# Editing a nanobody against a bacterial thioredoxin family protein

The surface we're looking at belongs to a bacterial thioredoxin family protein. It is a patch of helix, strand and loop where charged and polar side chains lie beside aromatic rings, and our binder, a nanobody, was modelled over it. All the structures and binding outcomes here were computed rather than measured.

Here is the target: MNLGEKIIDFNLFGVDDSYFSVDSINNEKKIVVFFTCNHCPYVHAYEERIMNLQNEYAESVQFIGINSNDDKKYPEDSFEKMKERSNIRGYNFPYLHDSDQKIAKLYDASHTPHFFVFSKKILIYKGKFDDNWSNKSKVVKTYLEDSIKNTSFNPQDTFPVGCTIKWR

And here is the starting nanobody: QVQLQESGGGLVQAGGSLRLSCAASGYALSGLKMAWYRQAPGKEREFVAAISIRGSIYYADSVKGRFTISRDNAKNTVYLQMNSLKPEDTAVYYCAAFNLSSENYARYWGQGTQVTVSS

Modelled complex:
Amino acid sequence: MNLGEKIIDFNLFGVDDSYFSVDSINNEKKIVVFFTCNHCPYVHAYEERIMNLQNEYAESVQFIGINSNDDKKYPEDSFEKMKERSNIRGYNFPYLHDSDQKIAKLYDASHTPHFFVFSKKILIYKGKFDDNWSNKSKVVKTYLEDSIKNTSFNPQDTFPVGCTIKWR
Amino acid sequence: QVQLQESGGGLVQAGGSLRLSCAASGYALSGLKMAWYRQAPGKEREFVAAISIRGSIYYADSVKGRFTISRDNAKNTVYLQMNSLKPEDTAVYYCAAFNLSSENYARYWGQGTQVTVSS
Repeated sequence: MNLGEKIIDFNLFGVDDSYFSVDSINNEKKIVVFFTCNHCPYVHAYEERIMNLQNEYAESVQFIGINSNDDKKYPEDSFEKMKERSNIRGYNFPYLHDSDQKIAKLYDASHTPHFFVFSKKILIYKGKFDDNWSNKSKVVKTYLEDSIKNTSFNPQDTFPVGCTIKWR
Repeated sequence: QVQLQESGGGLVQAGGSLRLSCAASGYALSGLKMAWYRQAPGKEREFVAAISIRGSIYYADSVKGRFTISRDNAKNTVYLQMNSLKPEDTAVYYCAAFNLSSENYARYWGQGTQVTVSS
């Protein structure tokens, strides 16, 4: 998926035991689709930063987490483990299961976490959360936050930092 | 907007029991996922128990078999029955509510209630 492209719609089953459709989101909100998993240390390092941004920008932004990892080879990514992780961390965003990996392939996602930010359903940013996964106090470039808070954000991308998505 | 008020905390001896209540207002409890979290001084907030909109129940390993979450939709109240209490259960207990609609996905916190378990 390239900058300037329209969001690819999805309707995925989530940890809330219901389907979540990206179509239902108010067009005035920015949408952050991110590919994630239950066990990657990069995901764990970013979880609280992601939840803090969702809380700070709740009126204007919707984060959506998608787990696309093969859960047969990696049982820690099972749907039941997704529910467990959501409860333990208290996720304040939808956490959805891409069990056939179709959405990850359509987005051309490669890592966990891998972020895709949409303004008025148009891709304006893709890549990593910020420039320092392991130490928040040393962050200088706040790529994701800049894309959601700035009304005149120039579209750009970065290479994601994380574990590779576990393909079948 | 959901408002949450916890009650029922206090001082109890080890091996004792307490029942916490969380009264919700501003939204029907039947439409919310409800959970309890706790935070001891100097520690991160940790998960205790959750009950889904559909009634599925989840517990942290540290409380499983000792604590029971339940809800009464007619009273718009969720409960945490805490049995066989240990000093390590000492914490502020927070009620949380989750609106899971795609248009208003949000989490709400109560103010917390202190539970102190003496040896």

Numbering runs sequentially along each chain, with no antibody scheme.

At the start, binder K33 in CDR1 and Y37 in the framework hydrogen-bonded to target N87, while framework F47 rested against target N87 and I88. CDR3 supplied the other main contacts, including binder F98 against target G90. Each mutant was made from, and compared with, the best design so far.

## R to H at position 54, E to L at position 103

Per the model, binding after these edits moved neither up nor down. In CDR2, R54 had grazed target D17, and histidine grazed D16 and D17. In CDR3, E103 had brushed target K29, and leucine hydrogen-bonded to it through its own backbone, which requires no particular side chain. The starting design stayed.

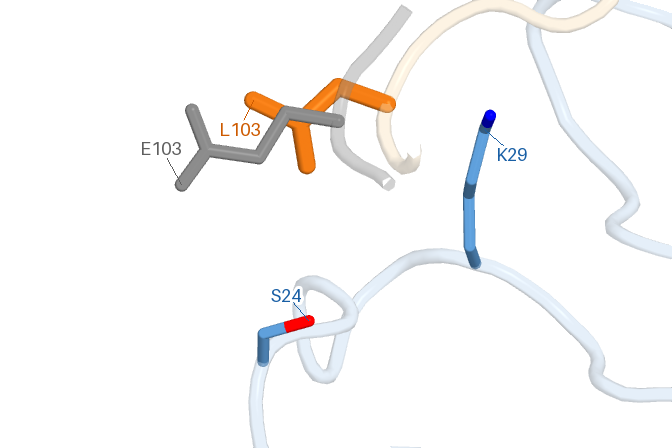
E to L at position 103, with the old side chain gray, the new one orange, and target S24 and K29 blue. Only one of the repeated predictions is pictured each time, with dashes for its possible hydrogen bonds; only those that persist from model to model count as bonds in the text.

## Y to A at position 58, Y to K at position 105

Put simply, this pair was predicted to make the binder stick far less tightly. Y58 in CDR2 had only skimmed target K83 and N87, but Y105 in CDR3 had hydrogen-bonded to target D16 and packed against D16, N92, F93 and P94. The mutant could not be placed reliably, so its contacts were unknown and neither edit could be singled out. Both were dropped.

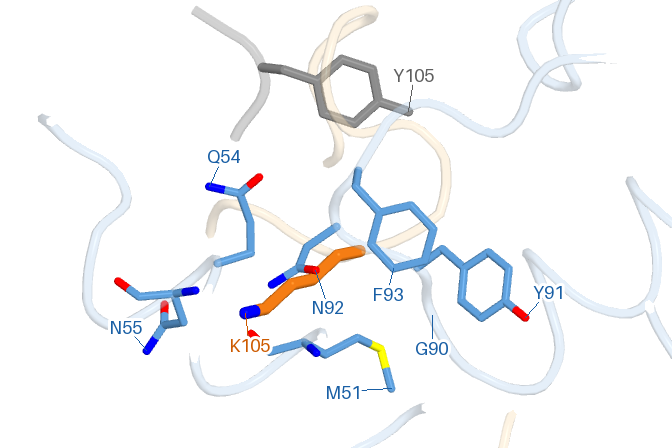
Y to K at position 105, laid onto the earlier design's pose, with target M51, Q54, N55, G90, Y91, N92 and F93.

## Y to F at position 58, N to R at position 104

These two edits went in, and the predicted outcome was an improvement. Without its hydroxyl, the ring at 58 settled against target N87. N104 in CDR3 had lacked a steady partner, whereas the longer, positive arginine formed a salt bridge with target E59. Elsewhere, binder R54 gained a hydrogen bond to the target's D17 backbone, and binder Y105 met target Q62. Either edit may have helped, and both were carried forward.

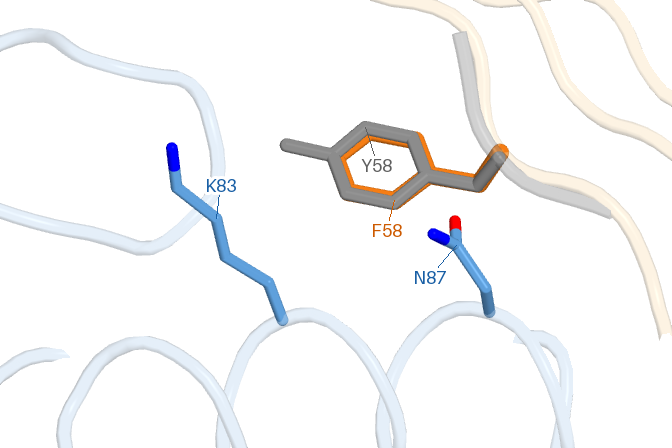
Y to F at position 58, with target K83 and N87.

## K to S at position 33, E to S at position 103

Relative to the best design so far, modelled binding moved sharply downward. The short S33 lost lysine's hydrogen bond to target N87, and position 103 lost a backbone hydrogen bond to target K29. Binder Y37 and F47 also let go of N87, and binder L100 left target D16. New contacts from binder R54 and R107 did not compensate. The loosened hold on N87 was a plausible cause, though the edits were not separated. Neither was kept.

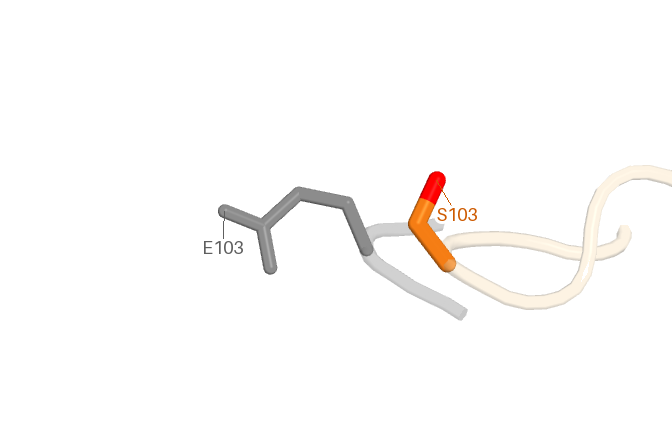
E to S at position 103, with no target residue near enough to draw.

## A to E at position 50

This edit was expected to make the nanobody hold on much more weakly. A50 in CDR2 had lightly touched target N87, and with glutamate there was no trustworthy bound arrangement. We can infer that a larger, charged side chain fitted poorly where several binder residues already gathered around N87. Alanine stayed.

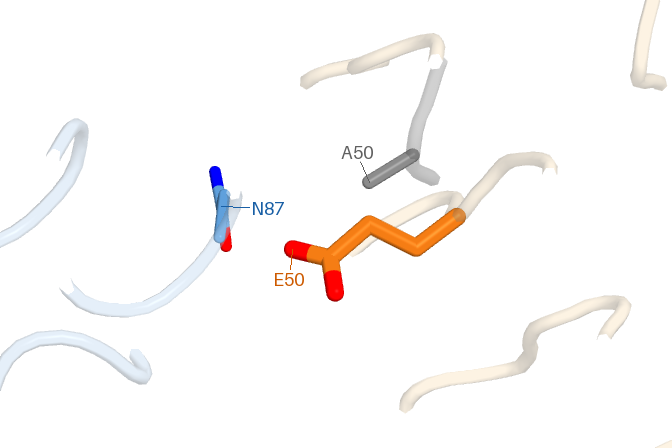
A to E at position 50, with target N87.

## R to H at position 107

Histidine went into this CDR3 position, and the computed result was a steep decline. Arginine had hydrogen-bonded to the backbone of target G90, while histidine leaned against target N92. The shorter, stiffer side chain apparently gave up a polar contact without an adequate replacement, and the edit was discarded.

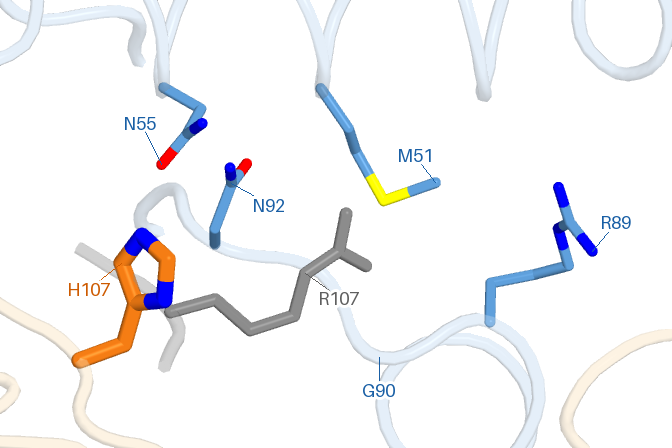
R to H at position 107, with target M51, N55, R89, G90 and N92.

## Y to L at position 105

According to the model, binding went down. Leucine still touched target Q62 and P94 and added Q54, but it lost tyrosine's hydrogen bond to D16 and its packing against N92 and F93. Binder L100 also shifted from target D16 to N92. Being hydrophobic seemed insufficient here, perhaps because a branched side chain could not cover the patch as a flat ring did. Leucine was not kept.

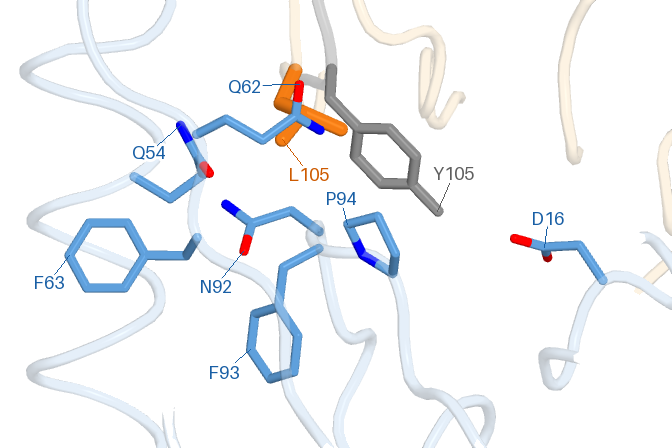
Y to L at position 105, with target D16, Q54, Q62, F63, N92, F93 and P94.

## R to K at position 107

In plain terms, lysine loosened the predicted grip. It retained both arginine's positive charge and the hydrogen bond to the target's G90 backbone, so the contacts did not explain the decline. The best design so far was unchanged.

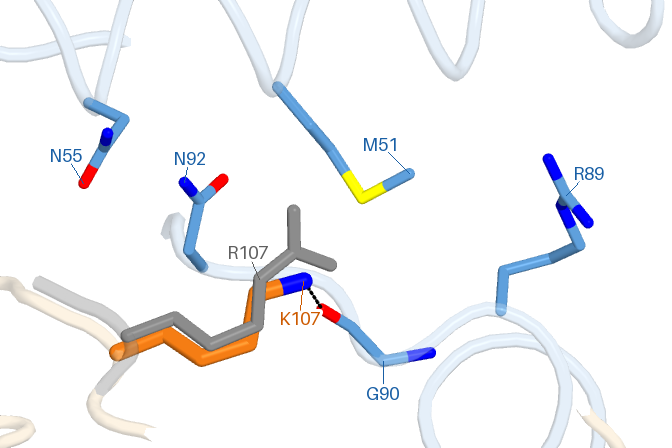
R to K at position 107, with target M51, N55, R89, G90 and N92.

## S to R at position 102

With this CDR3 edit, the predicted outcome was essentially no change. In the best design so far, serine only brushed target S24. Arginine hydrogen-bonded to the backbone of target Y19 and lay against F20. The cost of pinning down a long, flexible side chain may have cancelled those gains. Serine stayed.

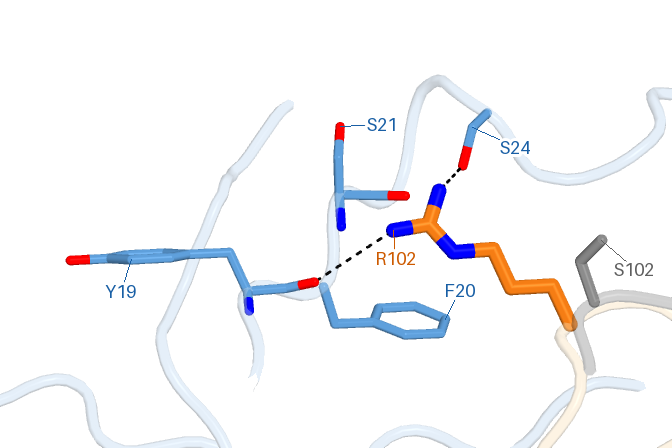
S to R at position 102, with target Y19, F20, S21 and S24.

## Y to W at position 105

Computed binding moved upward after this edit. Tryptophan gave up the hydrogen bond to target D16 and the contact with N92, but held Q62, F93 and P94 and reached F20. Binder R107 also gained a hydrogen bond to the target's R89 backbone. The broader ring system probably suited the target's phenylalanines and proline well enough to outweigh the lost bond. This mutant became the best design so far.

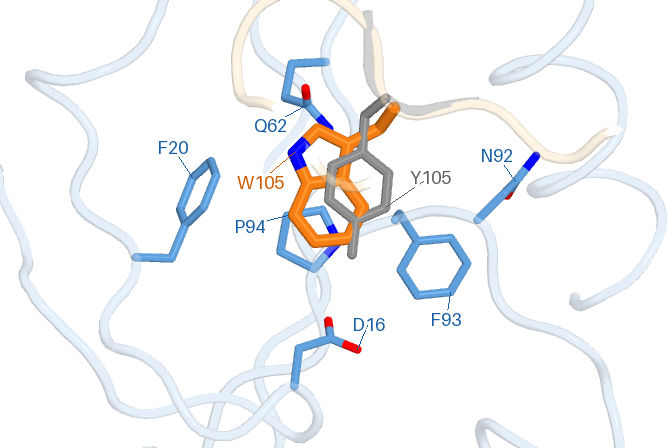
Y to W at position 105, with target D16, F20, Q62, N92, F93 and P94.

## W to I at position 105

Simply put, isoleucine made the modelled binder stick far less tightly. Like leucine, it touched target Q54, Q62 and P94 while missing F20 and F93. Binder R104 also lost its packing against target A58, and binder R107 its bond to target R89. This again suggested a need for a broad aromatic face, and tryptophan stayed.

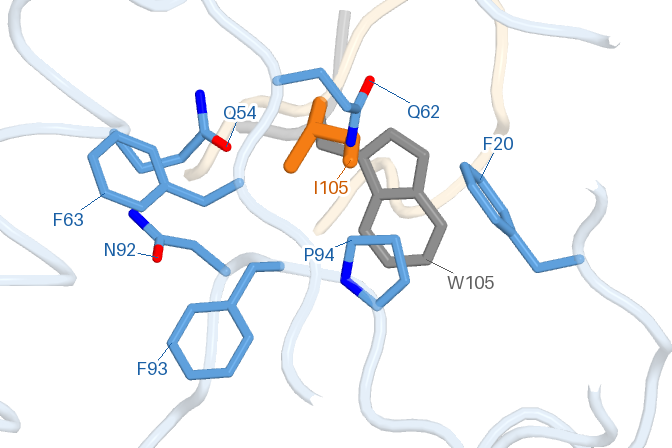
W to I at position 105, with target F20, Q54, Q62, F63, N92, F93 and P94.

## R to W at position 54, F to I at position 58

Two edits were made in CDR2, and the prediction was a large decline. R54 had only skimmed target D17 and S18, while F58 had rested on target K83 and N87. No dependable placement emerged for the mutant, so we can't tell whether the added bulk, the lost ring or both were responsible. Neither edit survived.

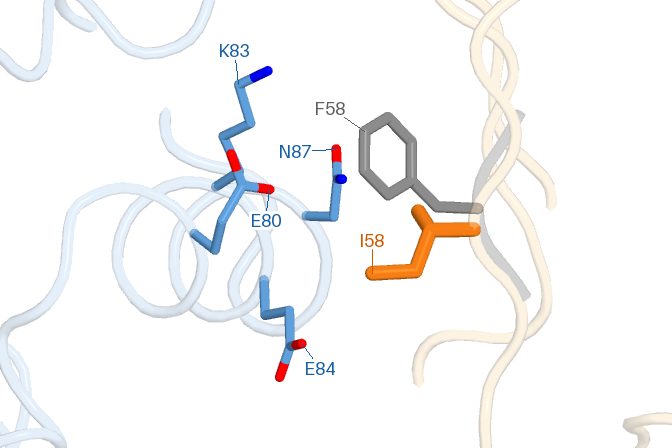
F to I at position 58, with target E80, K83, E84 and N87.

## F to L at position 58

Per the model, binding fell below that of the best design so far. Phenylalanine had covered target K83 and N87, whereas leucine kept only N87. The ring likely offered a wider surface for those side chains to lie against. F58 was retained.

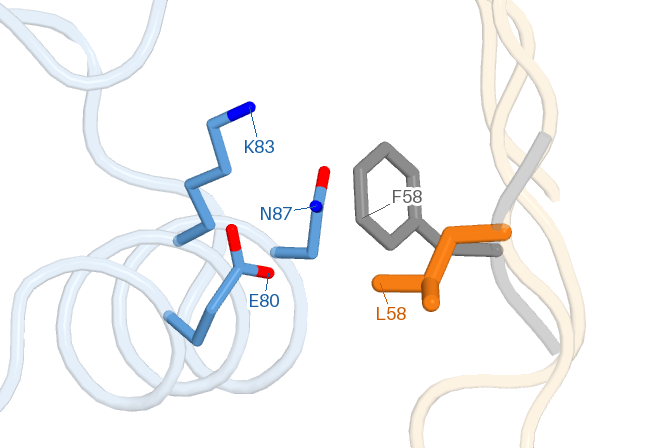
F to L at position 58, with target E80, K83 and N87.

## R to N at position 104, W to R at position 105

Together, these edits were predicted to leave a much weaker hold. Asparagine lost the salt bridge to target E59 and merely grazed K29, A58 and E59. Arginine at 105 kept target Q62, F93 and P94 but lost F20. New salt bridges, from binder R105 to target D16 and binder R107 to target E48, evidently did not make up the difference. The blame could not be divided between the edits, and both were dropped.

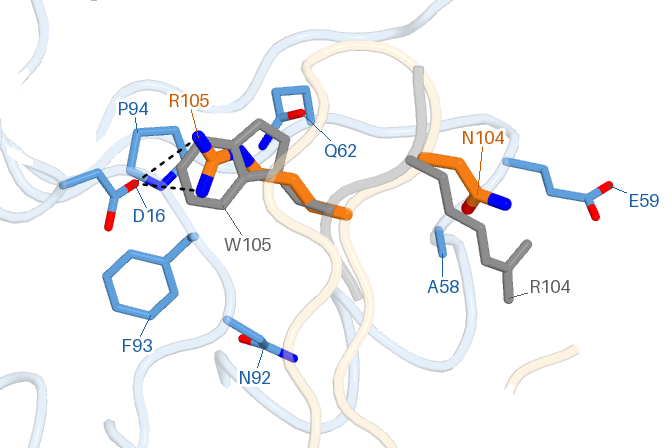
W to R at position 105 and R to N at position 104, with target D16, A58, E59, Q62, N92, F93 and P94.

## R to S at position 107

Serine replaced arginine, and the outcome for computed binding was an improvement. The hydrogen bonds to the target's R89 and G90 backbone disappeared, and S107 bonded to target N55 through both its side chain and its backbone. A small polar residue may have let the chain sit closer to N55, a partner that neither histidine nor lysine had engaged. The edit was kept.

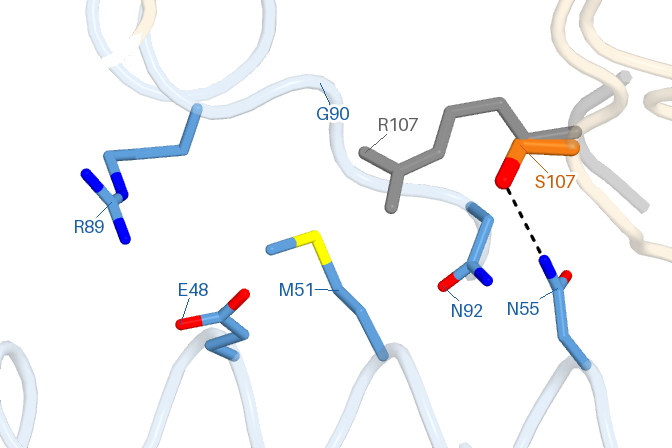
R to S at position 107, with target E48, M51, N55, R89, G90 and N92.

## F58, R104, W105 and S107 together

That mutant was the best overall. It carried Y to F at position 58, N to R at position 104, Y to W at position 105 and R to S at position 107. Its predicted binding was far better than the starting design's, and its interface was modelled with confidence.

Here is its sequence: QVQLQESGGGLVQAGGSLRLSCAASGYALSGLKMAWYRQAPGKEREFVAAISIRGSIFYADSVKGRFTISRDNAKNTVYLQMNSLKPEDTAVYYCAAFNLSSERWASYWGQGTQVTVSS

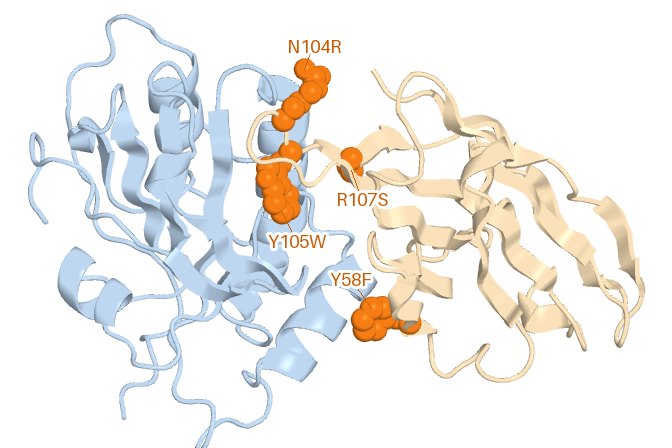
The whole final complex, with the target pale blue, the binder pale orange and the side chains that differ from the start as orange spheres.

So what did this target want from a binder? In CDR3, the predictions favored a large aromatic at 105, where tryptophan finished against target F20, Q62, N92, F93 and P94, and a small hydrogen-bonding residue at 107, facing target N55. Single edits supported both. The favored design also paired binder R104 with target E59, though that edit was never tested alone.

Around target N87, the predictions favored phenylalanine over leucine at binder position 58 and alanine over glutamate at 50. Binder K33, Y37 and F47 remained in contact with N87, and binder F98 covered target G90, Y91 and N92.

The things to avoid, by these predictions, were branched aliphatic side chains at 105, histidine or lysine at 107, and edits likely to crowd or loosen the cluster around target N87. Extra hydrogen bonds or salt bridges were no guarantee of better predicted binding.